Scientist: The target is the CpXC domain-containing protein from Thermococcus sp. 21S7, or possibly one domain of it: MSSSFVECKILSIKVPVKCLKCGNTFEVDAWIADEQTTEIKDMGPEVQRIIEYDGECPKCGNHLYFEIYSWEYPPGFLEEIEIDHKEGIDFT

The starting design is an antibody Fv: VH: QVQLKESGPGLVAPSQSLSITCTVSGFSLTDNGVHWVRQPPGKGLEWLGIIWPGDPKGYDSALMSRLSISKDNSKSQVFLKMNSLQSTDTAMYYCASGDYDIGQAIVYWGQGTLVTVSA VL: DVLMTQTPLSLPVSLGDQASISCRSSQILDDLLGEANLEWYLQKPGQSPKLLIYKASNRFSGVPDRFSGSGSGTDFTLKISGVEAEDLGVYYCFQADPGSSTFGGGTQLEIK

Backbone model:
């Protein structure tokens, strides 16, 4: 079965972050830019997601951006992430 | 509608083996894993193990030398075997399954089957 | 295996009170994106357990909003605002893992 084909597919996740300009810590609503099953393995499908955020620090207005890849395997459990690019932000 | 139902021996003598069958409906064993959980009378829940669709298994480390989980996908049945029973293995035995949409958190539970190990 | 310690073991309350149940794990349960693999279950007398909370803070469908989960790392809390008679039973936290999962010892919620 294809993952995530609920009628209103979840398109965002909350990611805790820190603004590197002012040090403010908060959660952003990062969006799922892409999602695909990469492999069917012994405990079920492995699902890759591209998770992105582009916005501003709510305290100081600093530009914040990231793009990360995640792999969920087995279903429900985050196996791995890879930070592809980030700007102005660190992960807490 | 997802359902799980346990069928076990009821009464078992000490030192013998326990065999319990979980029959599932409403989903395929090729799509979801099945947990085994027990509860001694008046006590808390104890996780025993899991079998995943492609047959990987996990077990409670203290019990793994006595436990075996297997399944028959075509019959929609999961089997729990436990060797060398003692009175402390008296418990209600449950099978249970998760739901993809909520991180495989356990939503579907059988009614349980009581196994008594008679001294 | 992860050890899960639940407190209190017994929690007597009056109807309408707030109840608070603590769960502590021997290992950090947060995943790589900061979401914890921690669930809460309620077992009412004579019934199978029922899911309340998954990933530490998400209410399962149909669970009243008086139930809330919080916490991260090794410390987690289930709160019940305005306890009702139907909330009677034993509450369990659960550390979810693909290979080896663990229930807490349980907290019996008793109505005075």
């Amino acid at each position: 079965m294809s993952s995530s084909f609920v009628e209103c597919k979840i398109l965002s996740i909350k990611v805790p972050v820190k603004c590197l300009k002012c040090g403010n810590t908060f959660e952003v609503d990062a969006w799922i830019a892409d999602e695909q099953t990469t492999e069917i393995k012994d405990m079920g499908p492995e699902v890759q997601r591209i998770i992105e955020y582009d916005g501003e620090c709510p305290k100081c207005g600093n530009h914040l951006y990231f793009e990360i890849y995640s792999w969920e395997y087995p279903p429900g459990f985050l196996e791995e992430i890879e930070i592809d690019h980030k700007e102005g932000i660190d992960f807490t | 509608q997802v359902q799980l139902k346990e069928s076990g021996p009821g009464l078992v003598a000490p030192s013998q083996s326990l065999s319990i069958t979980c029959t599932v409906s409403g989903f395929s064993l090729t799509d979801n894993g099945v947990h085994w959980v027990r509860q001694p009378p008046g006590k808390g829940l104890e996780w025993l193990g899991i079998i995943w669709p492609g047959d990987p298994k996990g077990y409670d480390s203290a019990l793994m030398s006595r436990l075996s989980i297997s399944k028959d996908n075509s019959k929609s049945q999961v089997f729990l075997k436990m060797n060398s029973l003692q009175s402390t293995d008296t418990a209600m035995y449950y099978c249970a399954s998760g739901d993809y949409d909520i991180g495989q958190a356990i939503v579907y539970w059988g009614q349980g089957t009581l196994v008594t190990v008679s001294a | 295996d992860v050890l899960m310690t639940q407190t209190p073991l017994s929690l007597p309350v009056s109807l309408g009170d707030q109840a608070s149940i603590s769960c502590r794990s021997s290992q950090i349960l947060d995943d790589l994106l900061g979401e914890a693999n921690l669930e809460w279950y309620l077992q009412k007398p004579g019934q199978s357990p029922k899911l309340l909370i998954y990933k530490a803070s998400n209410r399962f469908s149909g669970v009243p909003d008086r139930f809330s989960g919080s916490g991260s790392g090794t410390d987690f809390t289930l709160k019940i605002s305005g306890v009702e008679a139907e909330d009677l039973g034993v509450y369990y936290c659960f550390q979810a893992d693909p290979g080896s999962s663990t229930f807490g010892g349980g907290t019996q919620l008793e109505i005075k």

How does it sit?

Colleague: All structures and outcomes here are computed, not measured. Each chain is numbered sequentially, with H: for heavy, L: for light and no prefix for the target. In CDR-H2, H:W52, H:P53 and H:P56 gather around M43, while H:G54 makes a backbone hydrogen bond with D42. CDR-H3 rests on P75, CDR-L3 on P74 and F77, and CDR-L1 on the stretch from F77 to I81.

Scientist: The first round is H:P56→S + L:D31→G + L:L32→R + L:L33→E. The proline lies against D42 and M43, and the light-chain residues against L78, with both leucines reaching I81. What happens?

Colleague: Predicted affinity falls steeply, and no reliable pose emerges. Charged side chains probably suit that hydrophobic patch poorly, though the four mutations share the blame.

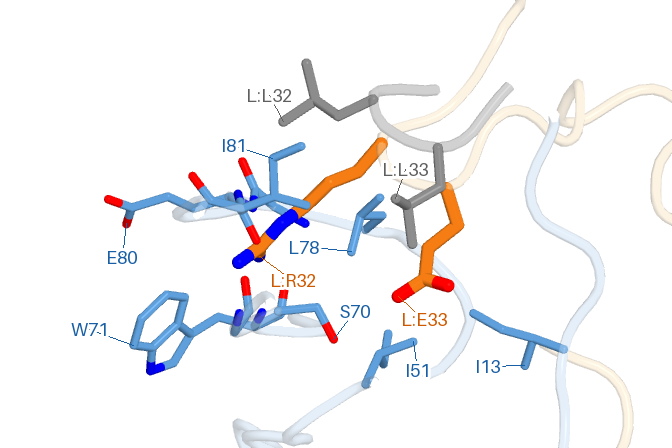
L:L32→R + L:L33→E overlaid on the earlier pose near L78 and I81, with old side chains gray, new ones orange and target residues blue. In every panel, a dashed line is a polar contact in that particular model; a bond that most other predictions lack is treated as absent in the text.

Scientist: What about H:Y100→D + L:D97→E? The tyrosine covers P75, and the aspartate grazes F77.

Colleague: That scores below the starting design. H:D100 hardly reaches P75, and L:E97 stays peripheral. The likely cost is losing an aromatic ring against the proline.

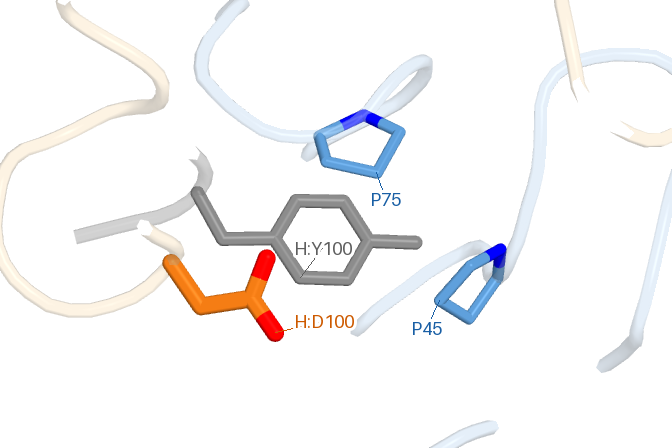
H:Y100→D beside P45 and P75.

Scientist: Take H:I102→L + L:E35→Q + L:P98→K. Only the proline has steady contacts, with P74 and F77.

Colleague: It ranks higher and becomes the running best. L:K98 keeps those contacts and adds M43, a hydrogen bond to the Y73 backbone and a salt bridge with E79. Lysine plausibly fits because its stem packs while its tip reaches an acid. L:Q35 brushes I13 and K14, so it may contribute too.

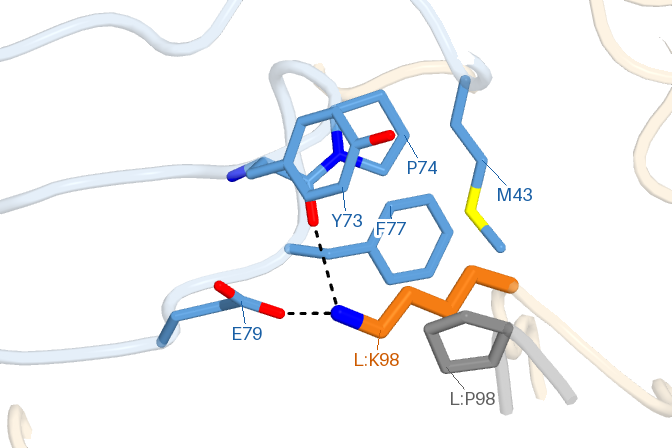
L:P98→K among M43, Y73, P74, F77 and E79.

Scientist: And H:P53→G + H:D99→T? The proline sits on M43, while the aspartate has no lasting contact.

Colleague: Predicted affinity falls. H:G53 only skims D42, H:T99 makes no steady contact, and L:K98 loses M43 and its bond to Y73. The proline ring probably supplies both packing and loop rigidity.

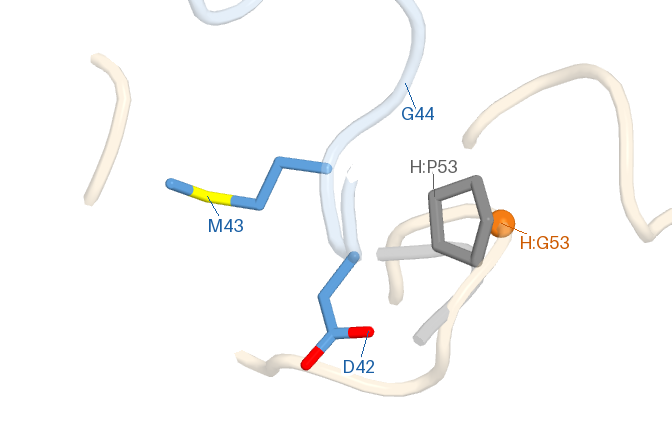
H:P53→G near D42, M43 and G44.

Scientist: Next is H:G54→R + H:D99→Y + H:D101→E + L:Y54→N. Of these, only the glycine engages the target, bonding to the D42 backbone.

Colleague: This ranks much lower. H:R54 keeps that bond and adds packing on D42, but the pose shifts and H:Y100 comes away from P45 and P75. The contacts don't reveal which mutation causes the shift.

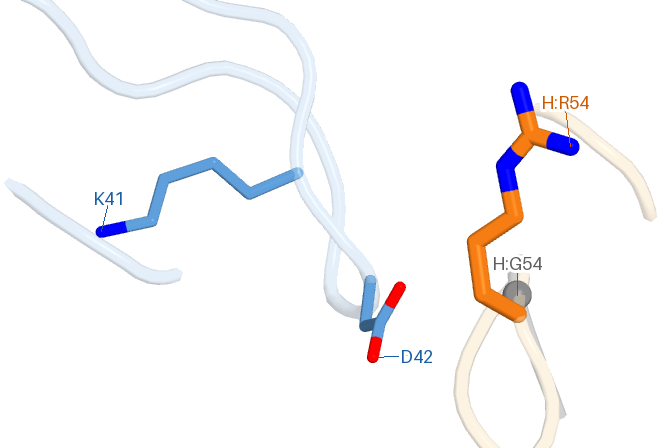
H:G54→R beside K41 and D42.

Scientist: How about H:Y100→S + H:G103→R + L:K98→R? The tyrosine spans P45 and P75, the glycine grazes P75 and G76, and the lysine holds Y73 and E79.

Colleague: The variant scores far below the running best. H:S100 loses contact, and H:R103 pairs with E72 but approaches the like-charged R49. L:R98 retains P74 and F77 without either polar bond, which suggests that positive charge alone cannot reproduce the lysine's fit.

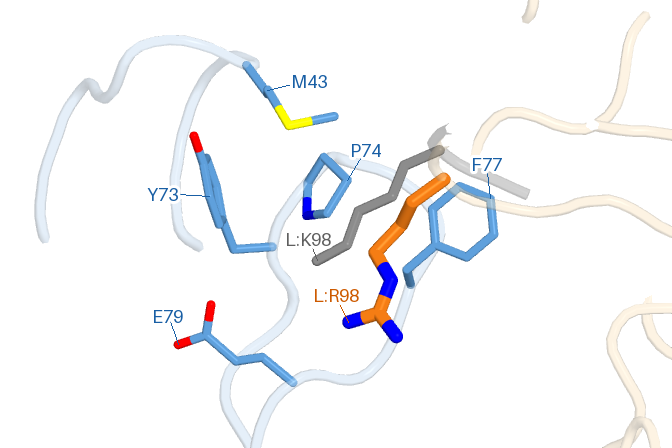
L:K98→R with M43, Y73, P74, F77 and E79.

Scientist: Consider H:P53→V + H:Q104→M + L:L32→K + L:G34→A. The old residues meet M43, F77, I81 and, faintly, P16, respectively.

Colleague: Predicted affinity falls sharply, with no dependable pose. As in earlier losing variants, H:P53 is gone and L:32 carries a charge, so either could be responsible.

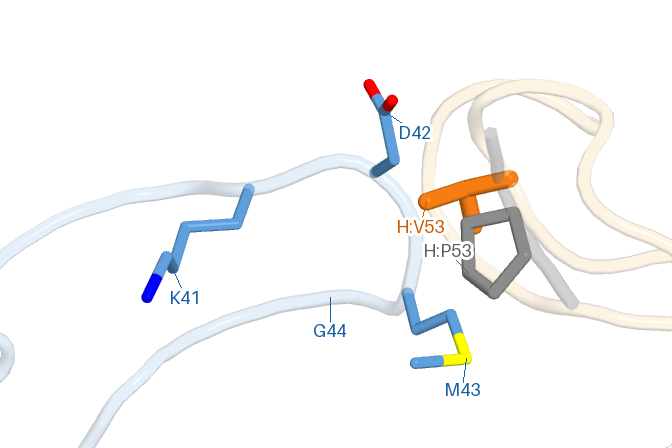
H:P53→V near D42, M43 and G44.

Scientist: What of H:D101→F + L:L32→I + L:A96→P? The aspartate has no steady partner, the leucine touches I81, and the alanine touches F77.

Colleague: Predicted affinity rises, and all three carry forward. H:F101 lies against K9, L:I32 spans L78, E80 and I81, and L:P96 loosens on F77. Elsewhere, H:L102 reaches C8 and the framework residue L:Y54 reaches I10. Broader nonpolar packing seems to outweigh the contact lost around F77.

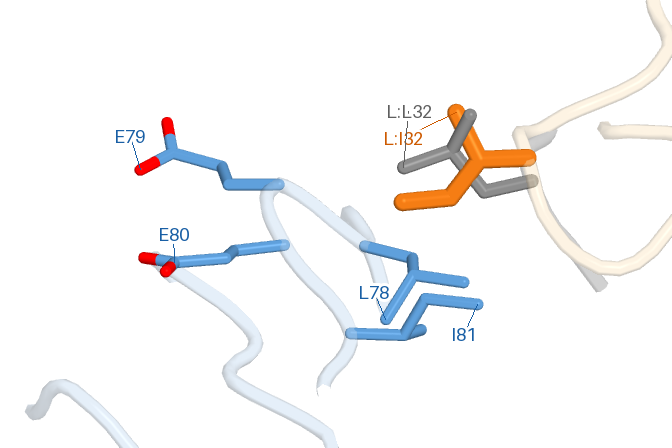
L:L32→I beside L78, E80 and I81.

Scientist: Then L:D31→E + L:K55→R + L:S57→G? The aspartate rests on L78, the lysine bonds to the G76 backbone, and the serine brushes K14 and E27.

Colleague: That ranks far lower, and the pose moves. L:E31 scarcely meets L78, L:G57 has no steady contact, and L:R55 gives up G76 and sits near R49. Repulsion between the arginines may contribute.

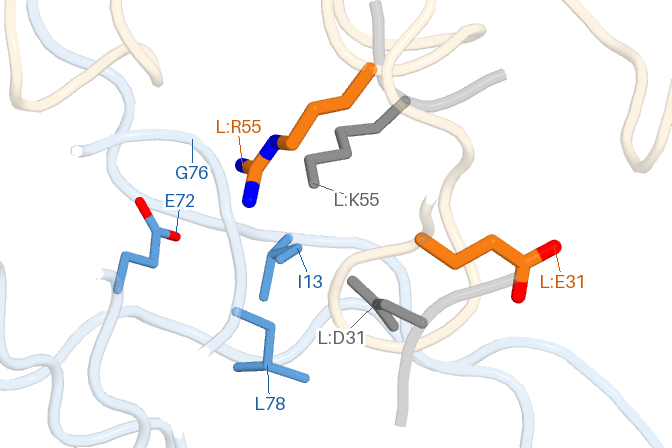
L:K55→R + L:D31→E with I13, E72, G76 and L78.

Scientist: Now H:F101→D + H:Q104→P + L:Q35→Y. The phenylalanine is on K9, the heavy-chain glutamine just reaches P75, and the light-chain one lies on I13.

Colleague: There is a large fall in predicted affinity. H:P104 gains G76 and F77, and L:Y35 gains K14 and P16, but the pose shifts and H:D101 leaves K9. Lost packing on C8, I68 and L78 apparently outweighs the gains.

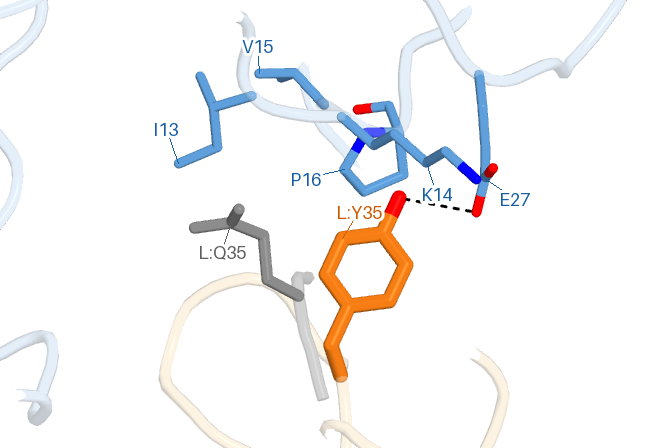
L:Q35→Y near I13, K14 and P16.

Scientist: What about H:P56→R + L:N58→Q + L:D97→F? The proline packs against D42 and M43, while the others lightly touch K14 and F77, respectively.

Colleague: It scores far below the running best and finds no convincing pose. Both variants replacing H:P56 end this way, hinting that it shapes the loop, although neither changes it alone.

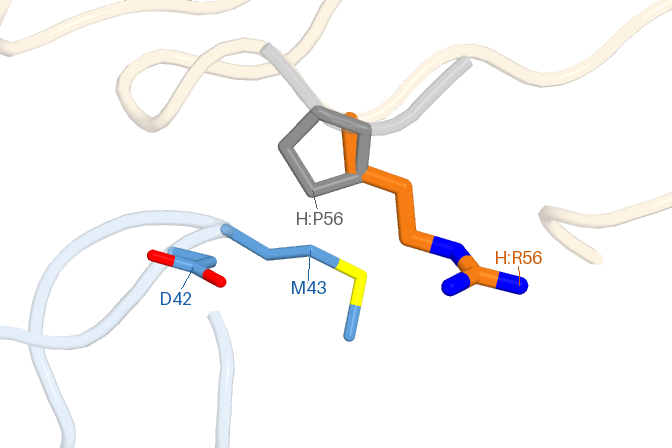
H:P56→R overlaid on the earlier pose at D42 and M43.

Scientist: Take H:G33→Y + H:Y100→H + L:D31→N + L:N37→Q. The glycine has no steady contact, and the tyrosine bonds to T37 and covers P45, V47 and P75. The aspartate meets L78, and the asparagine skims G76.

Colleague: This ranks higher and is the new running best. H:Y33 and H:W52 now pack on P75, while H:H100 keeps both prolines and adds F5. L:N31 stays on L78, and L:Q37 bonds to the G76 backbone, though H:F101 slips off K9. Aromatic enclosure of P75 and glutamine's longer reach are both plausible reasons.

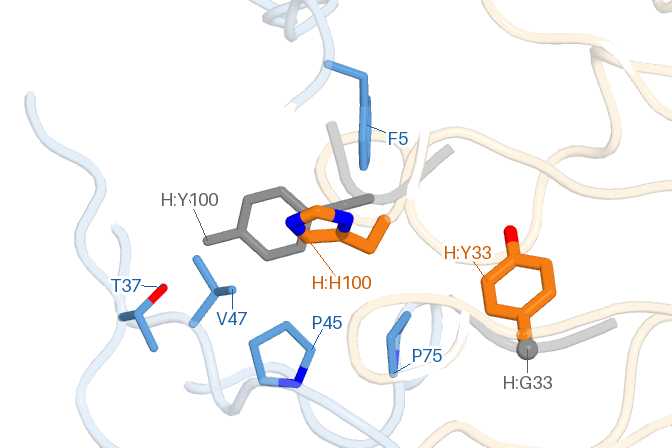
H:Y100→H + H:G33→Y among F5, T37, P45, V47 and P75.

Scientist: And H:H100→V + L:N31→Y + L:P96→L? The histidine contacts F5, P45 and P75, the asparagine L78, and the proline, marginally, F77.

Colleague: Predicted affinity falls a long way. H:V100 keeps the prolines but loses F5, L:Y31 leaves L78, and L:L96 gains nothing. The pose shifts and H:W52 loses P75, perhaps because the bulkier light-chain residues fit poorly.

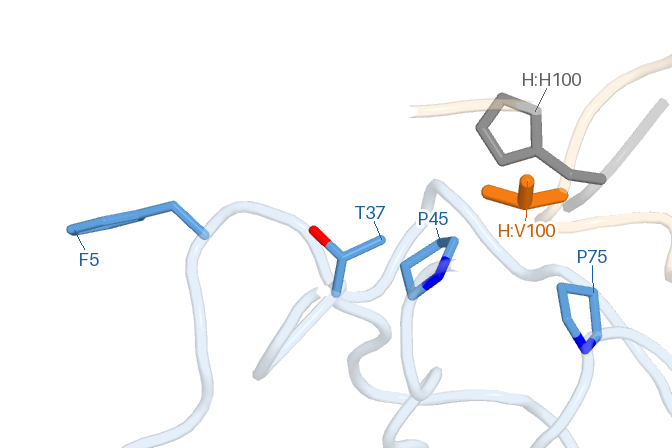
H:H100→V near F5, P45 and P75.

Scientist: How does H:D99→T + H:Q104→G fare? The aspartate now packs on C8 and bonds to its backbone, and the glutamine grazes P75, G76 and F77.

Colleague: It scores above the running best and replaces it. H:T99 loses C8, H:G104 remains marginal, and L:K55 regains its bond to G76. The contacts don't fully explain the gain, though glycine may let the loop settle. H:D99→T also appeared in a losing variant, so its own effect is unclear.

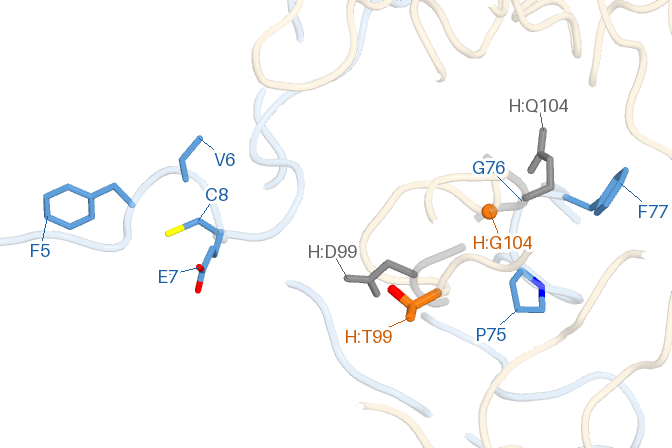
H:D99→T + H:Q104→G with C8, P75, G76 and F77.

Scientist: What about H:F101→D + L:I32→L + L:K98→P? The phenylalanine is back on K9, the isoleucine spans L78, E80 and I81, and the lysine packs on P74 and F77.

Colleague: These reversions rank lower. L:P98 keeps the lysine's partners, but H:D101 loses K9, L:L32 loses L78, and L:L33 leaves V15 and F91. Thinner packing is the likely cause.

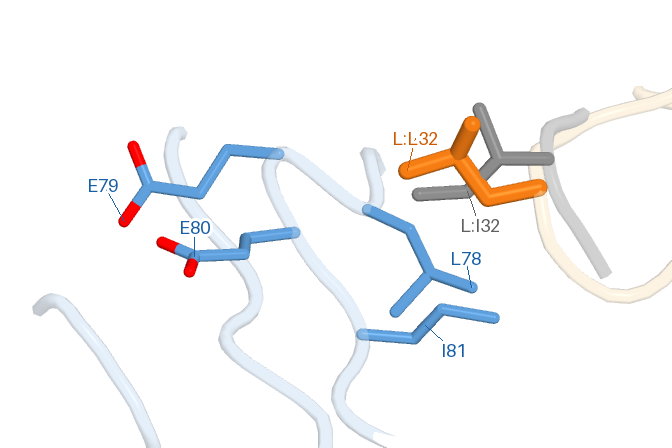
L:I32→L beside L78, E80 and I81.

Scientist: Which design is best overall?

Colleague: The one reached with H:D99→T + H:Q104→G. It ranks far above the start and has a confidently predicted interface. Its sequence is: VH: QVQLKESGPGLVAPSQSLSITCTVSGFSLTDNYVHWVRQPPGKGLEWLGIIWPGDPKGYDSALMSRLSISKDNSKSQVFLKMNSLQSTDTAMYYCASGTHFLGGAIVYWGQGTLVTVSA VL: DVLMTQTPLSLPVSLGDQASISCRSSQILDNILGQAQLEWYLQKPGQSPKLLIYKASNRFSGVPDRFSGSGSGTDFTLKISGVEAEDLGVYYCFQPDKGSSTFGGGTQLEIK

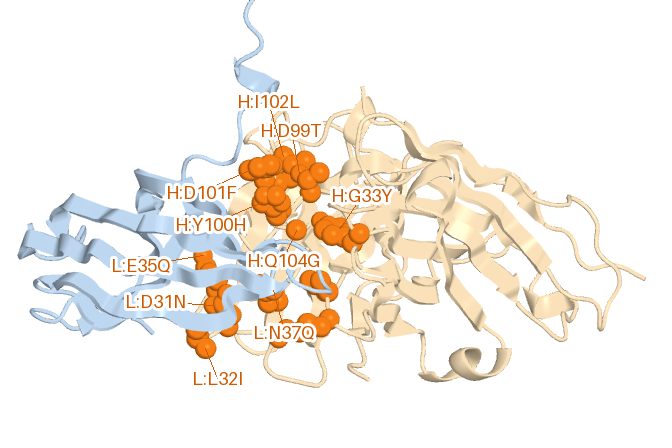
The whole final complex, with the target pale blue, the binder pale orange and side chains that differ from the start as orange spheres.

Scientist: So what does this target want from a binder?

Colleague: Most evidence comes from combined mutations, but the predictions favor aromatic rings around P75, supplied by H:Y33, H:W52 and H:H100. They favor keeping H:P53 and H:P56 against M43, with H:G54 bonding to the D42 backbone. L:I32 and L:L33 provide aliphatic side chains for the patch formed by V15, I68, L78, I81 and F91, and H:F101 packs on K9. L:K98 covers P74 and F77, although its E79 salt bridge does not persist.

Polar side chains suit the exposed backbone: L:Q37 and L:K55 bond to G76, and L:Q35 and L:N58 to K14, while L:S57 bonds to E27 nearby.

The predictions argue against charges at L:32 and L:33, losing the ring at H:100, acids at H:101, replacing the CDR-H2 prolines, and placing arginine near R49.